# Mutating a minibinder against a Rubrobacteraceae phosphoesterase

The target is a phosphoesterase from Rubrobacteraceae, and the binder is an 88-residue minibinder.

Target sequence: MRVVVLADTHLPRRAKRLPEALTPHLEGADAILHAGDLMDLALLDELEDYAPTLAVRGNLDPPDVRLPESRELELAGVRIAMIHDSGRKEGRARRMRRRFPDARVVVFGHSHIPLLEDDGALMLLNPGSPTDRRRQPQHTFALLDLADGEVEARILALP

Starting design: MFSEEERAALKEFRRAAFYLQDAYFARSPDHSADDIEALLREFRDPQAEVIRRTLSPEEAERVIAAIDRTVEKHLRFLASASPSFDAQ

Folding the sequences together gives this model.
Amino acid sequence: MRVVVLADTHLPRRAKRLPEALTPHLEGADAILHAGDLMDLALLDELEDYAPTLAVRGNLDPPDVRLPESRELELAGVRIAMIHDSGRKEGRARRMRRRFPDARVVVFGHSHIPLLEDDGALMLLNPGSPTDRRRQPQHTFALLDLADGEVEARILALP
Amino acid sequence: MFSEEERAALKEFRRAAFYLQDAYFARSPDHSADDIEALLREFRDPQAEVIRRTLSPEEAERVIAAIDRTVEKHLRFLASASPSFDAQ
């Protein structure tokens, strides 16, 4: 199972569309995870054109949109938690273990800072933003490859 | 390439699919995976009927094929995905 992981797309405010370089990855996706701050629900319609999409609510998303603050799910035997704001960098892993004690992977966003840390028990993943890099050198997204309870993650830069 | 009418019909179905799947993963026991499958199939048939009445035969065939691919993708996803919640 291949999963495309996005966050902080901020459409249409930061960009009118998703970057074209993202398209081949979306076309190859079995599922899409969005860690919040979509800002326009039309993005969910667009992502659903490619693959089944799950999202959580970010701090800038409208409250009437019935997105949960967090999710926990299992994909291909891998337990995944999603939350937009993982809190401060200091103690993040401890807070995420406490919040999601059964998670193998915690996917989050908010900072627009790509992060991939894995201690063998807990993987922390922020895909960054494909559209709103802030002070980062590149726009980014992530891929998860999931099989039989095993996970491999990559953060990919967009041109 | 889909026309504006074709895209509108397809968008309506895909939004319904998203909503149903979102409810399944929301830690609500209201729907099983079998319930979501049944609802997707139940939505598919009336939508296909409306599409055949409102679009040309060629347009209707393209849109219905896209809807059927959407159903297949969601069913394949549900076969390998589940909510991680207290009902173990």

The starting design rests on the target through helices 1 and 3 and its C-terminal loop. Binder Lys11, Arg14 and Arg15 form salt bridges with Asp45 and Asp49 on an acidic target helix. Binder Phe18, Phe25 and Phe77 cover a largely nonpolar patch that includes target Leu44, Pro52, Leu54, Leu73 and Leu75. The binder's tail runs beside a target strand, making backbone hydrogen bonds to Glu72 and Glu74.

Every structure and outcome here is computed, with a prediction model's assessment of the interface standing in for an assay. Each mutant is built from, and compared with, the incumbent, the best design so far. All mutations are in the binder.

## Asp22 to Tyr, Phe25 to Tyr, Phe77 to Ile, Ser80 to Ala

Predicted affinity is far lower. The mutations remove a salt bridge to target Arg71 and alter both phenylalanines on target Leu54. The model cannot place this mutant reliably, so new contacts are unknown and no single mutation can be blamed.

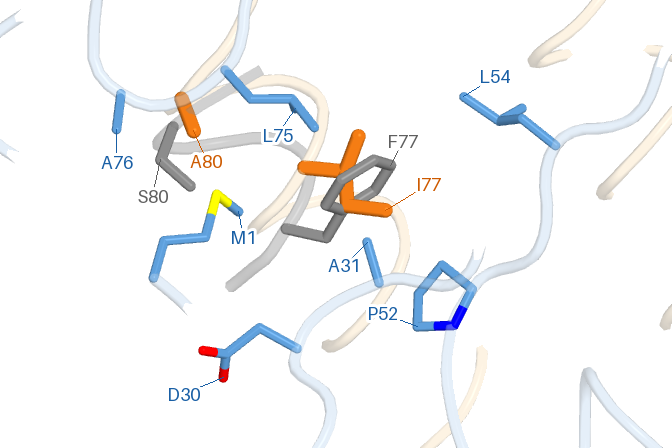
Phe77 to Ile and Ser80 to Ala near target Pro52, Leu54, Leu75 and Ala76, with old side chains gray, new ones orange and target residues blue. Here and below, any dashes link polar atoms that lie close in one sampled model; the text goes by what most predictions agree on, which may be fewer bonds.

## Arg27 to Lys, Ala81 to His

This mutant is predicted to bind worse. In the incumbent, Arg27 pairs with target Glu72, while Ala81 only grazes target Glu74 and Leu75. Histidine may be too bulky there, but the pose is too uncertain to tell.

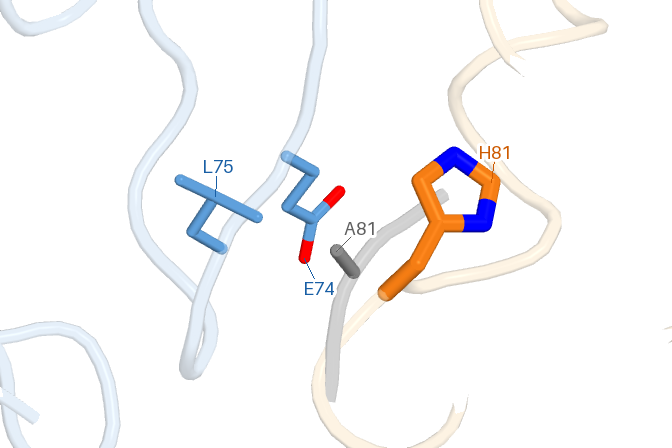
Ala81 to His beside target Glu74 and Leu75.

## Phe18 to Ile, Ser82 to Tyr

The modelled interface deteriorates. Isoleucine replaces a ring lying against target Leu44, Glu48 and Thr53, and tyrosine enters where the tail's backbone bonds to target Glu74. No dependable pose emerges to show which matters.

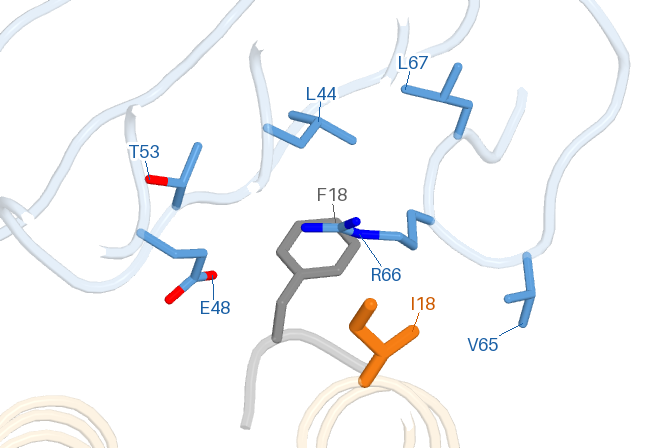
Phe18 to Ile near target Leu44, Glu48 and Thr53.

## Arg27 to Asn, Ser80 to Phe

Predicted affinity is about the same, so the starting design stays. Asn27 gives up the salt bridge to target Glu72. Phe80 keeps the backbone bond to target Ala76 and reaches target Met1. Either both changes are minor or they cancel.

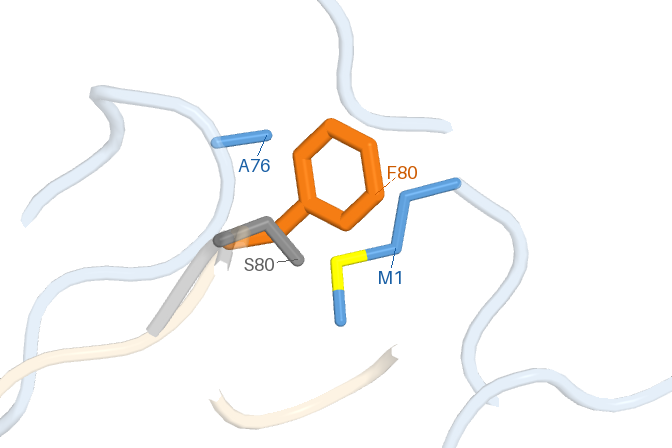
Ser80 to Phe with target Met1 and Ala76.

## Arg14 to Val, Phe18 to Trp, Arg27 to Glu

The result is a poorer predicted binder. Val14 still touches target Glu48 but cannot pair with Asp49, and Glu27 loses the bridge to target Glu72. Trp18 retains much of the old packing and hydrogen-bonds to the backbone of target Thr53. Making the binder more negative plausibly hurts against this acidic surface.

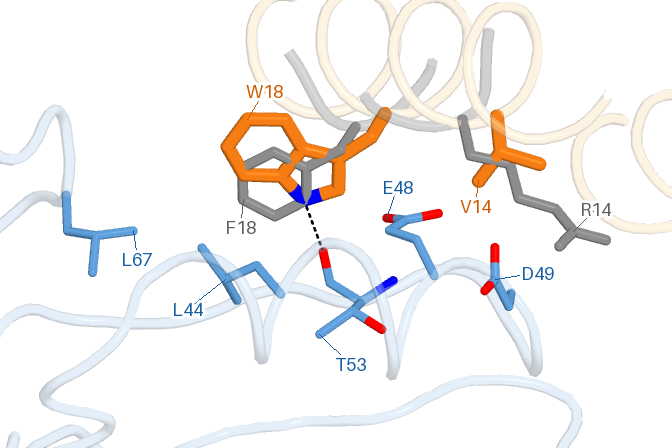
Phe18 to Trp and Arg14 to Val among target Leu44, Glu48, Asp49 and Thr53.

## Arg15 to Gly, Ser84 to Arg

Predicted binding is essentially unchanged, and neither mutation is kept. Arg84 gains salt bridges to target Glu74 and Asp102, but sits near the like-charged target Arg79. Meanwhile, position 15 loses its bridge to target Asp45, and binder Arg27 its bridge to target Glu72. Gains and losses may balance.

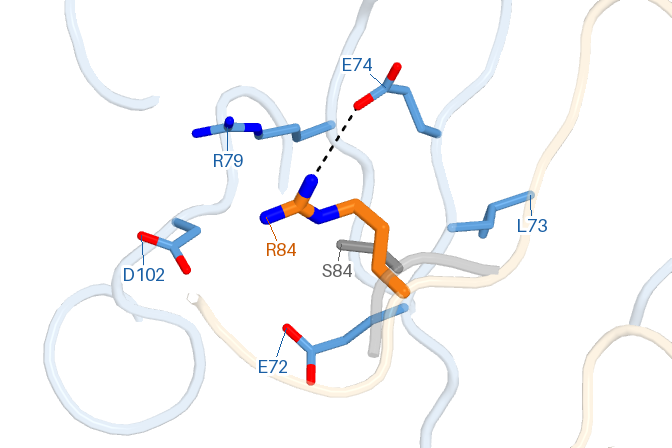
Ser84 to Arg among target Glu74, Arg79 and Asp102.

## Ser80 to Lys, Ser82 to Lys

This pair is predicted to strengthen binding and becomes the incumbent. Both positions keep their backbone hydrogen bonds. Lys80 adds contact with target Met1, while Lys82 lies along target Glu74 and forms a salt bridge with it. Phe80 also reached Met1 without a net gain, which hints that charge is what helps, though neither lysine is tested alone.

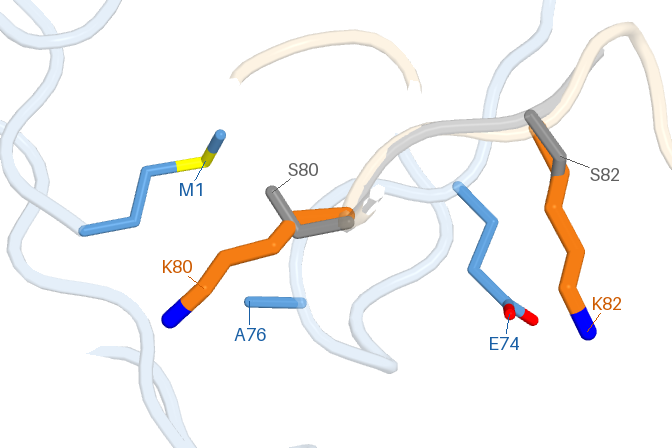
Ser80 to Lys and Ser82 to Lys with target Met1, Glu74 and Ala76.

## Arg14 to His, Ala26 to Asp

The modelled interface holds level, so the incumbent remains. His14 stays against target Glu48 and Asp49, trading the salt bridge for a hydrogen bond to the backbone of target Asp45. Asp26 merely brushes target Arg71. Position 14 apparently can do without arginine.

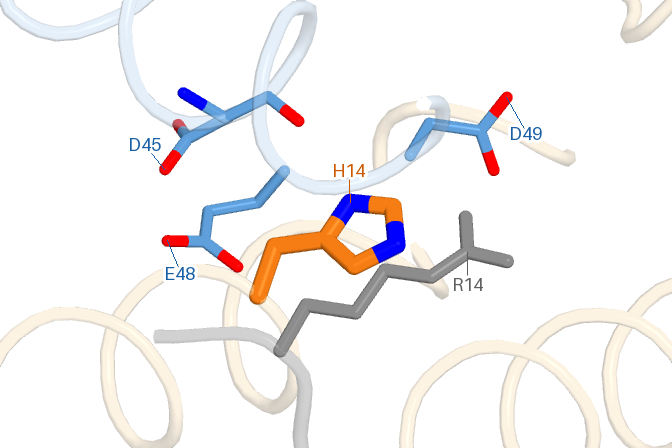
Arg14 to His beside target Asp45, Glu48 and Asp49.

## Phe25 to Met, Arg27 to Ile, Lys82 to Ala, Pro83 to Glu

This mutant is predicted to bind much worse. It removes the ring on target Leu54 and Leu73 and the lysine paired with target Glu74, while adding an acid near that acidic strand. Any of these could hurt, and no trustworthy pose separates them.

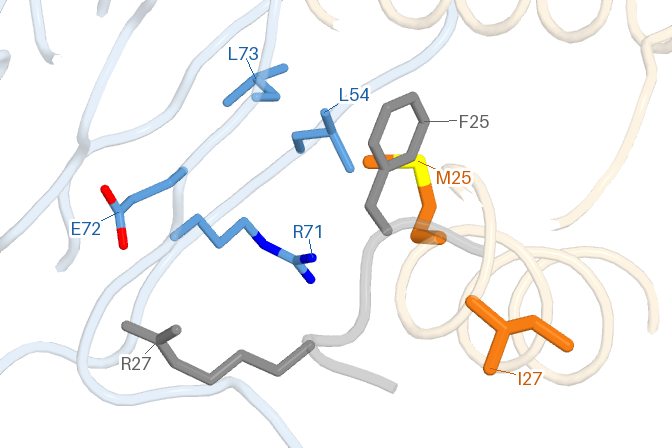
Phe25 to Met and Arg27 to Ile near target Leu54, Glu72 and Leu73, with the mutant laid onto the earlier design's pose.

## Arg14 to His, Gln21 to Val, Lys73 to Arg, Ser84 to Tyr

Predicted affinity is higher, and all four mutations carry forward. Tyr84 gives up serine's backbone bond to target Glu72 but spreads across target Glu72, Leu73, Glu74, Arg79 and Asp102. Arg73 hydrogen-bonds to the target backbone at Asp49 as well as Tyr50. Val21 keeps contact with target Leu54 while losing a bond to Thr53, and His14 sits as it did earlier. The broader contacts of Tyr84 and Arg73 are plausible contributors, though neither is isolated.

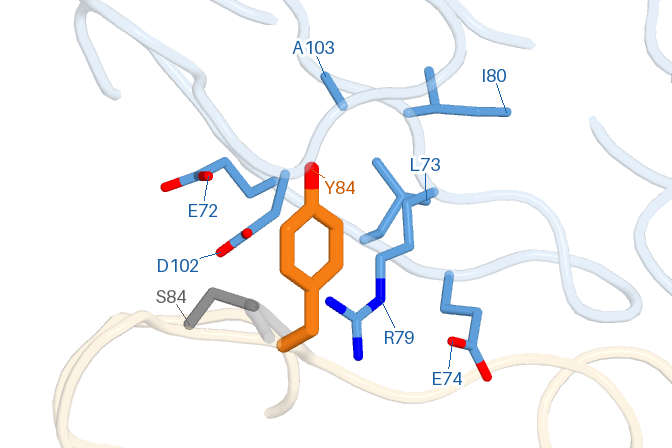
Ser84 to Tyr against target Glu72, Leu73, Glu74, Arg79 and Asp102.

## Ala81 to Arg, Tyr84 to Arg, Asp86 to Tyr

The modelled interface deteriorates sharply, leaving no reliable pose. The tail loses the Tyr84 ring and gains bulk at positions 81 and 86. Arginine at 84 appeared earlier without a net loss, so it may simply fall short of tyrosine, or its neighbours may be responsible.

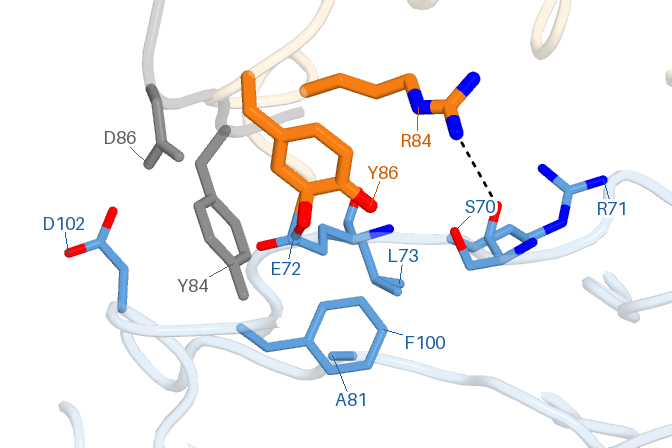
Tyr84 to Arg and Asp86 to Tyr near target Glu72, Leu73 and Asp102.

## Lys11 to Ala, Arg15 to Ser

The mutant is a better predicted binder and takes over as incumbent. Ala11 still touches target Asp45, while Ser15 drops the salt bridge to it. Binder Arg7 now pairs with Asp45, His14 hydrogen-bonds to it, and Tyr19 meets target Arg66. Trimming the long side chains may let helix 1 settle into a more favorable arrangement.

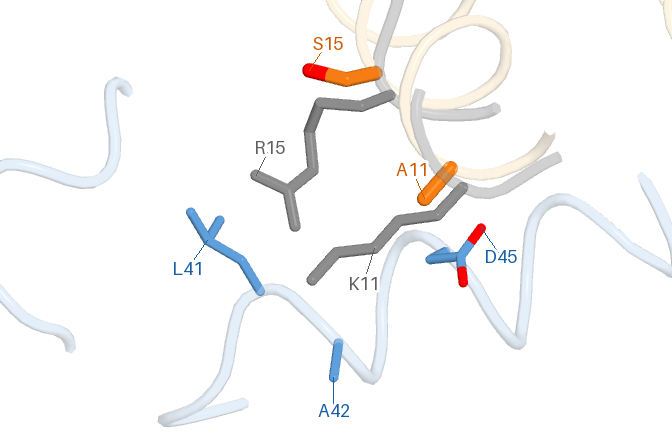
Lys11 to Ala and Arg15 to Ser near target Leu41, Ala42 and Asp45.

## Ser15 to Arg, Phe18 to Arg

Predicted affinity falls steeply. Arg18 bridges to target Asp45, but loses phenylalanine's contacts with target Thr53 and Leu67 and approaches the positive target Arg66. Arg15 hardly reaches Asp45, and binder Arg7 loses its bridges to target Asp45 and Asp49. The new pairing seems a poor exchange for the ring and the existing network.

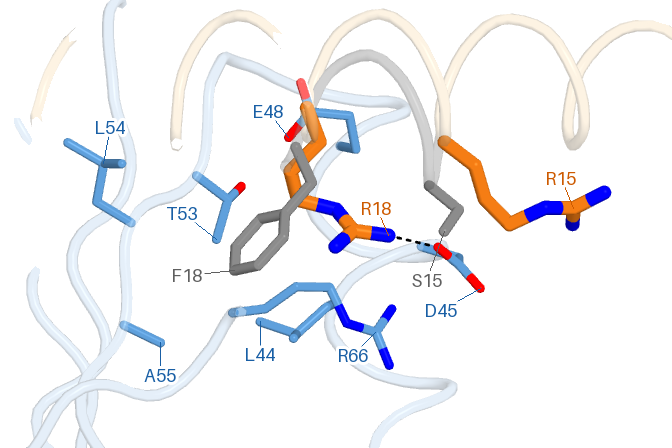
Phe18 to Arg and Ser15 to Arg near target Leu44, Asp45 and Arg66.

## Arg73 to Ile, Phe77 to Asn

These mutations are predicted to weaken binding greatly. Isoleucine cannot supply arginine's hydrogen bonds to the target backbone. Small, polar asparagine replaces a ring nestled among target Ala31, Pro52, Leu54 and Leu75. Helix 3 probably loses its grip, although the model cannot settle on a pose.

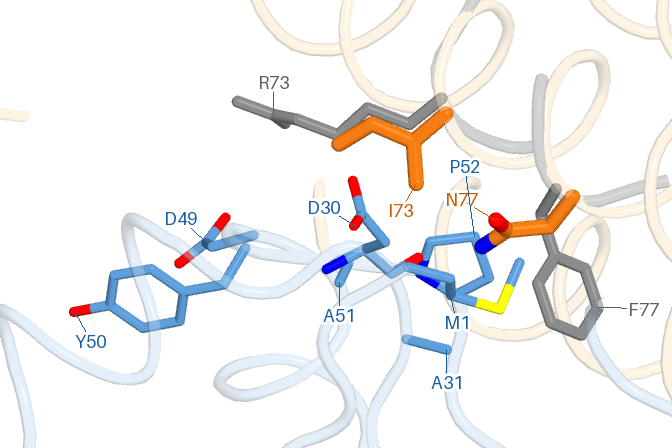
Phe77 to Asn and Arg73 to Ile near target Ala31, Tyr50 and Pro52, with the mutant laid onto the earlier design's pose.

## Phe25 to Val, Asp86 to Lys

This is a far poorer predicted binder. Val25 loses phenylalanine's hold on target Leu54, Arg71 and Leu73, and binder Phe18 leaves target Leu44 and Leu67. Lys86 replaces an acid near target Asp102 and contacts target Glu72, which looks favorable, so the missing ring is the likelier cause.

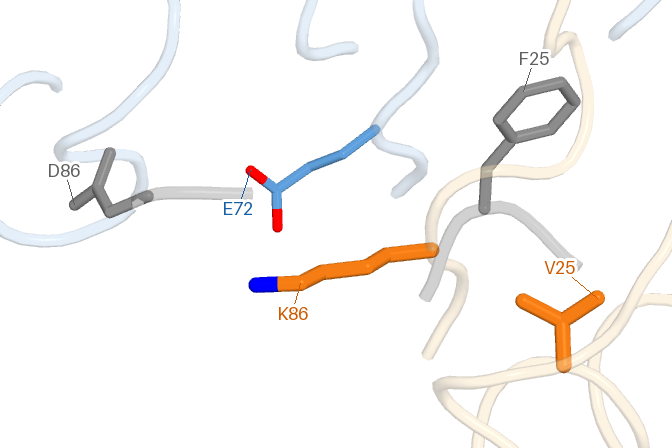
Phe25 to Val and Asp86 to Lys with target Glu72, the old binder laid onto the new pose.

## Glu72 to Ala, Arg76 to Lys, Asp86 to Ser

The modelled interface improves, giving a new incumbent. Ser86 removes the like-charge pairing with target Asp102, hydrogen-bonds to target Glu72 and touches Pro101. Lys76 forms a salt bridge to target Asp30 that arginine did not. Binder position 72 has no stable contact before or after, though shedding its negative charge may help too.

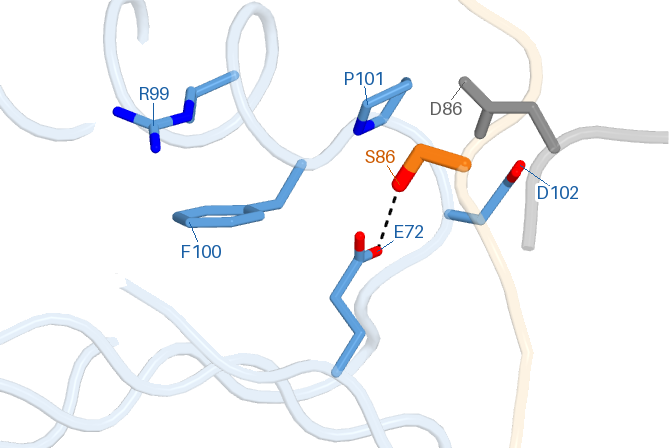
Asp86 to Ser near target Glu72, Pro101 and Asp102.

## Ser15 to Arg, Tyr84 to Gly

Predicted affinity is much lower. Gly84 makes only a backbone bond to target Glu72, losing tyrosine's broad packing and its hydrogen bond to the backbone of target Ile80. Arg15 regains target Asp45, but binder Arg7 loses both Asp45 and Asp49, suggesting that the arginines compete.

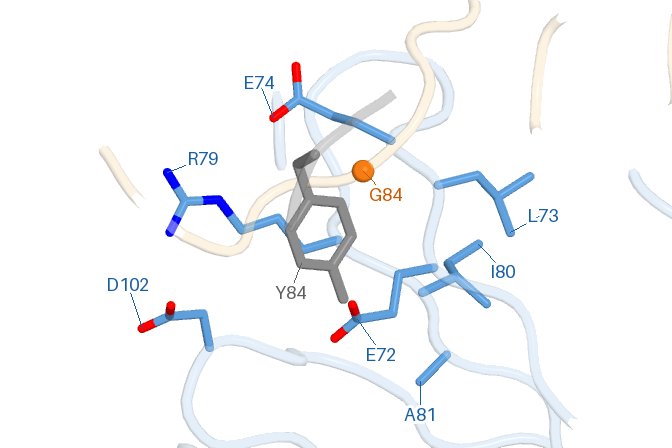
Tyr84 to Gly beside target Glu72, Leu73, Arg79 and Ile80.

## Asp22 to Gly, Tyr84 to Gly

The mutant is predicted to bind far worse. Gly22 replaces the salt bridge to target Arg71 with a backbone hydrogen bond, binder Val21 leaves target Leu54, and Gly84 again vacates tyrosine's site. Two large losses sharing Gly84 implicate the tyrosine, though each includes another mutation.

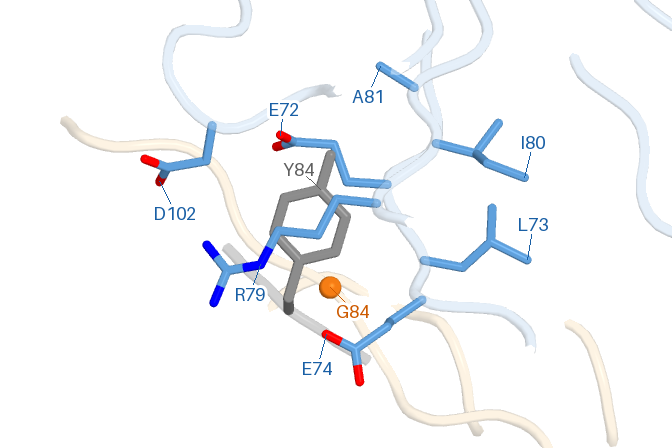
Tyr84 to Gly near target Glu74, Arg79 and Asp102.

## What this target wants from a binder

The best design is the incumbent formed by adding Glu72 to Ala, Arg76 to Lys and Asp86 to Ser. Its modelled interface is confident, and its predicted affinity is far higher than the starting design's.

Final design: MFSEEERAALAEFHSAAFYLVDAYFARSPDHSADDIEALLREFRDPQAEVIRRTLSPEEAERVIAAIDRTVARHLKFLAKAKPYFSAQ

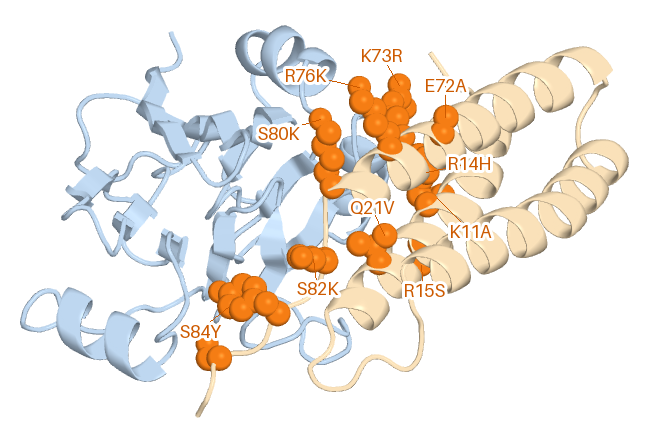
The final complex, with the target pale blue, the binder pale orange and side chains that differ from the start as orange spheres.

Because mutations came in groups, each position's role is an inference. The predictions favor phenylalanine at binder positions 18, 25 and 77, covering the nonpolar patch around target Leu54, and tyrosine at 84 across the target strand. Every mutant that replaced one of these rings fared worse.

Around that core, they favor well-placed polar partners: binder Arg7 and His14 at target Asp45 and Asp49, Asp22 at target Arg71, Arg73 at the backbone of target Asp49 and Tyr50, Lys76 at target Asp30, and Lys82 at target Glu74. Small residues suit binder positions 11, 15 and 81, and neutral serine suits 86.

The predictions argue against shrinking the aromatic anchors, placing an acid beside target Asp102, or crowding target Asp45 with long basic side chains. An extra salt bridge appears to help only when the surrounding contacts survive.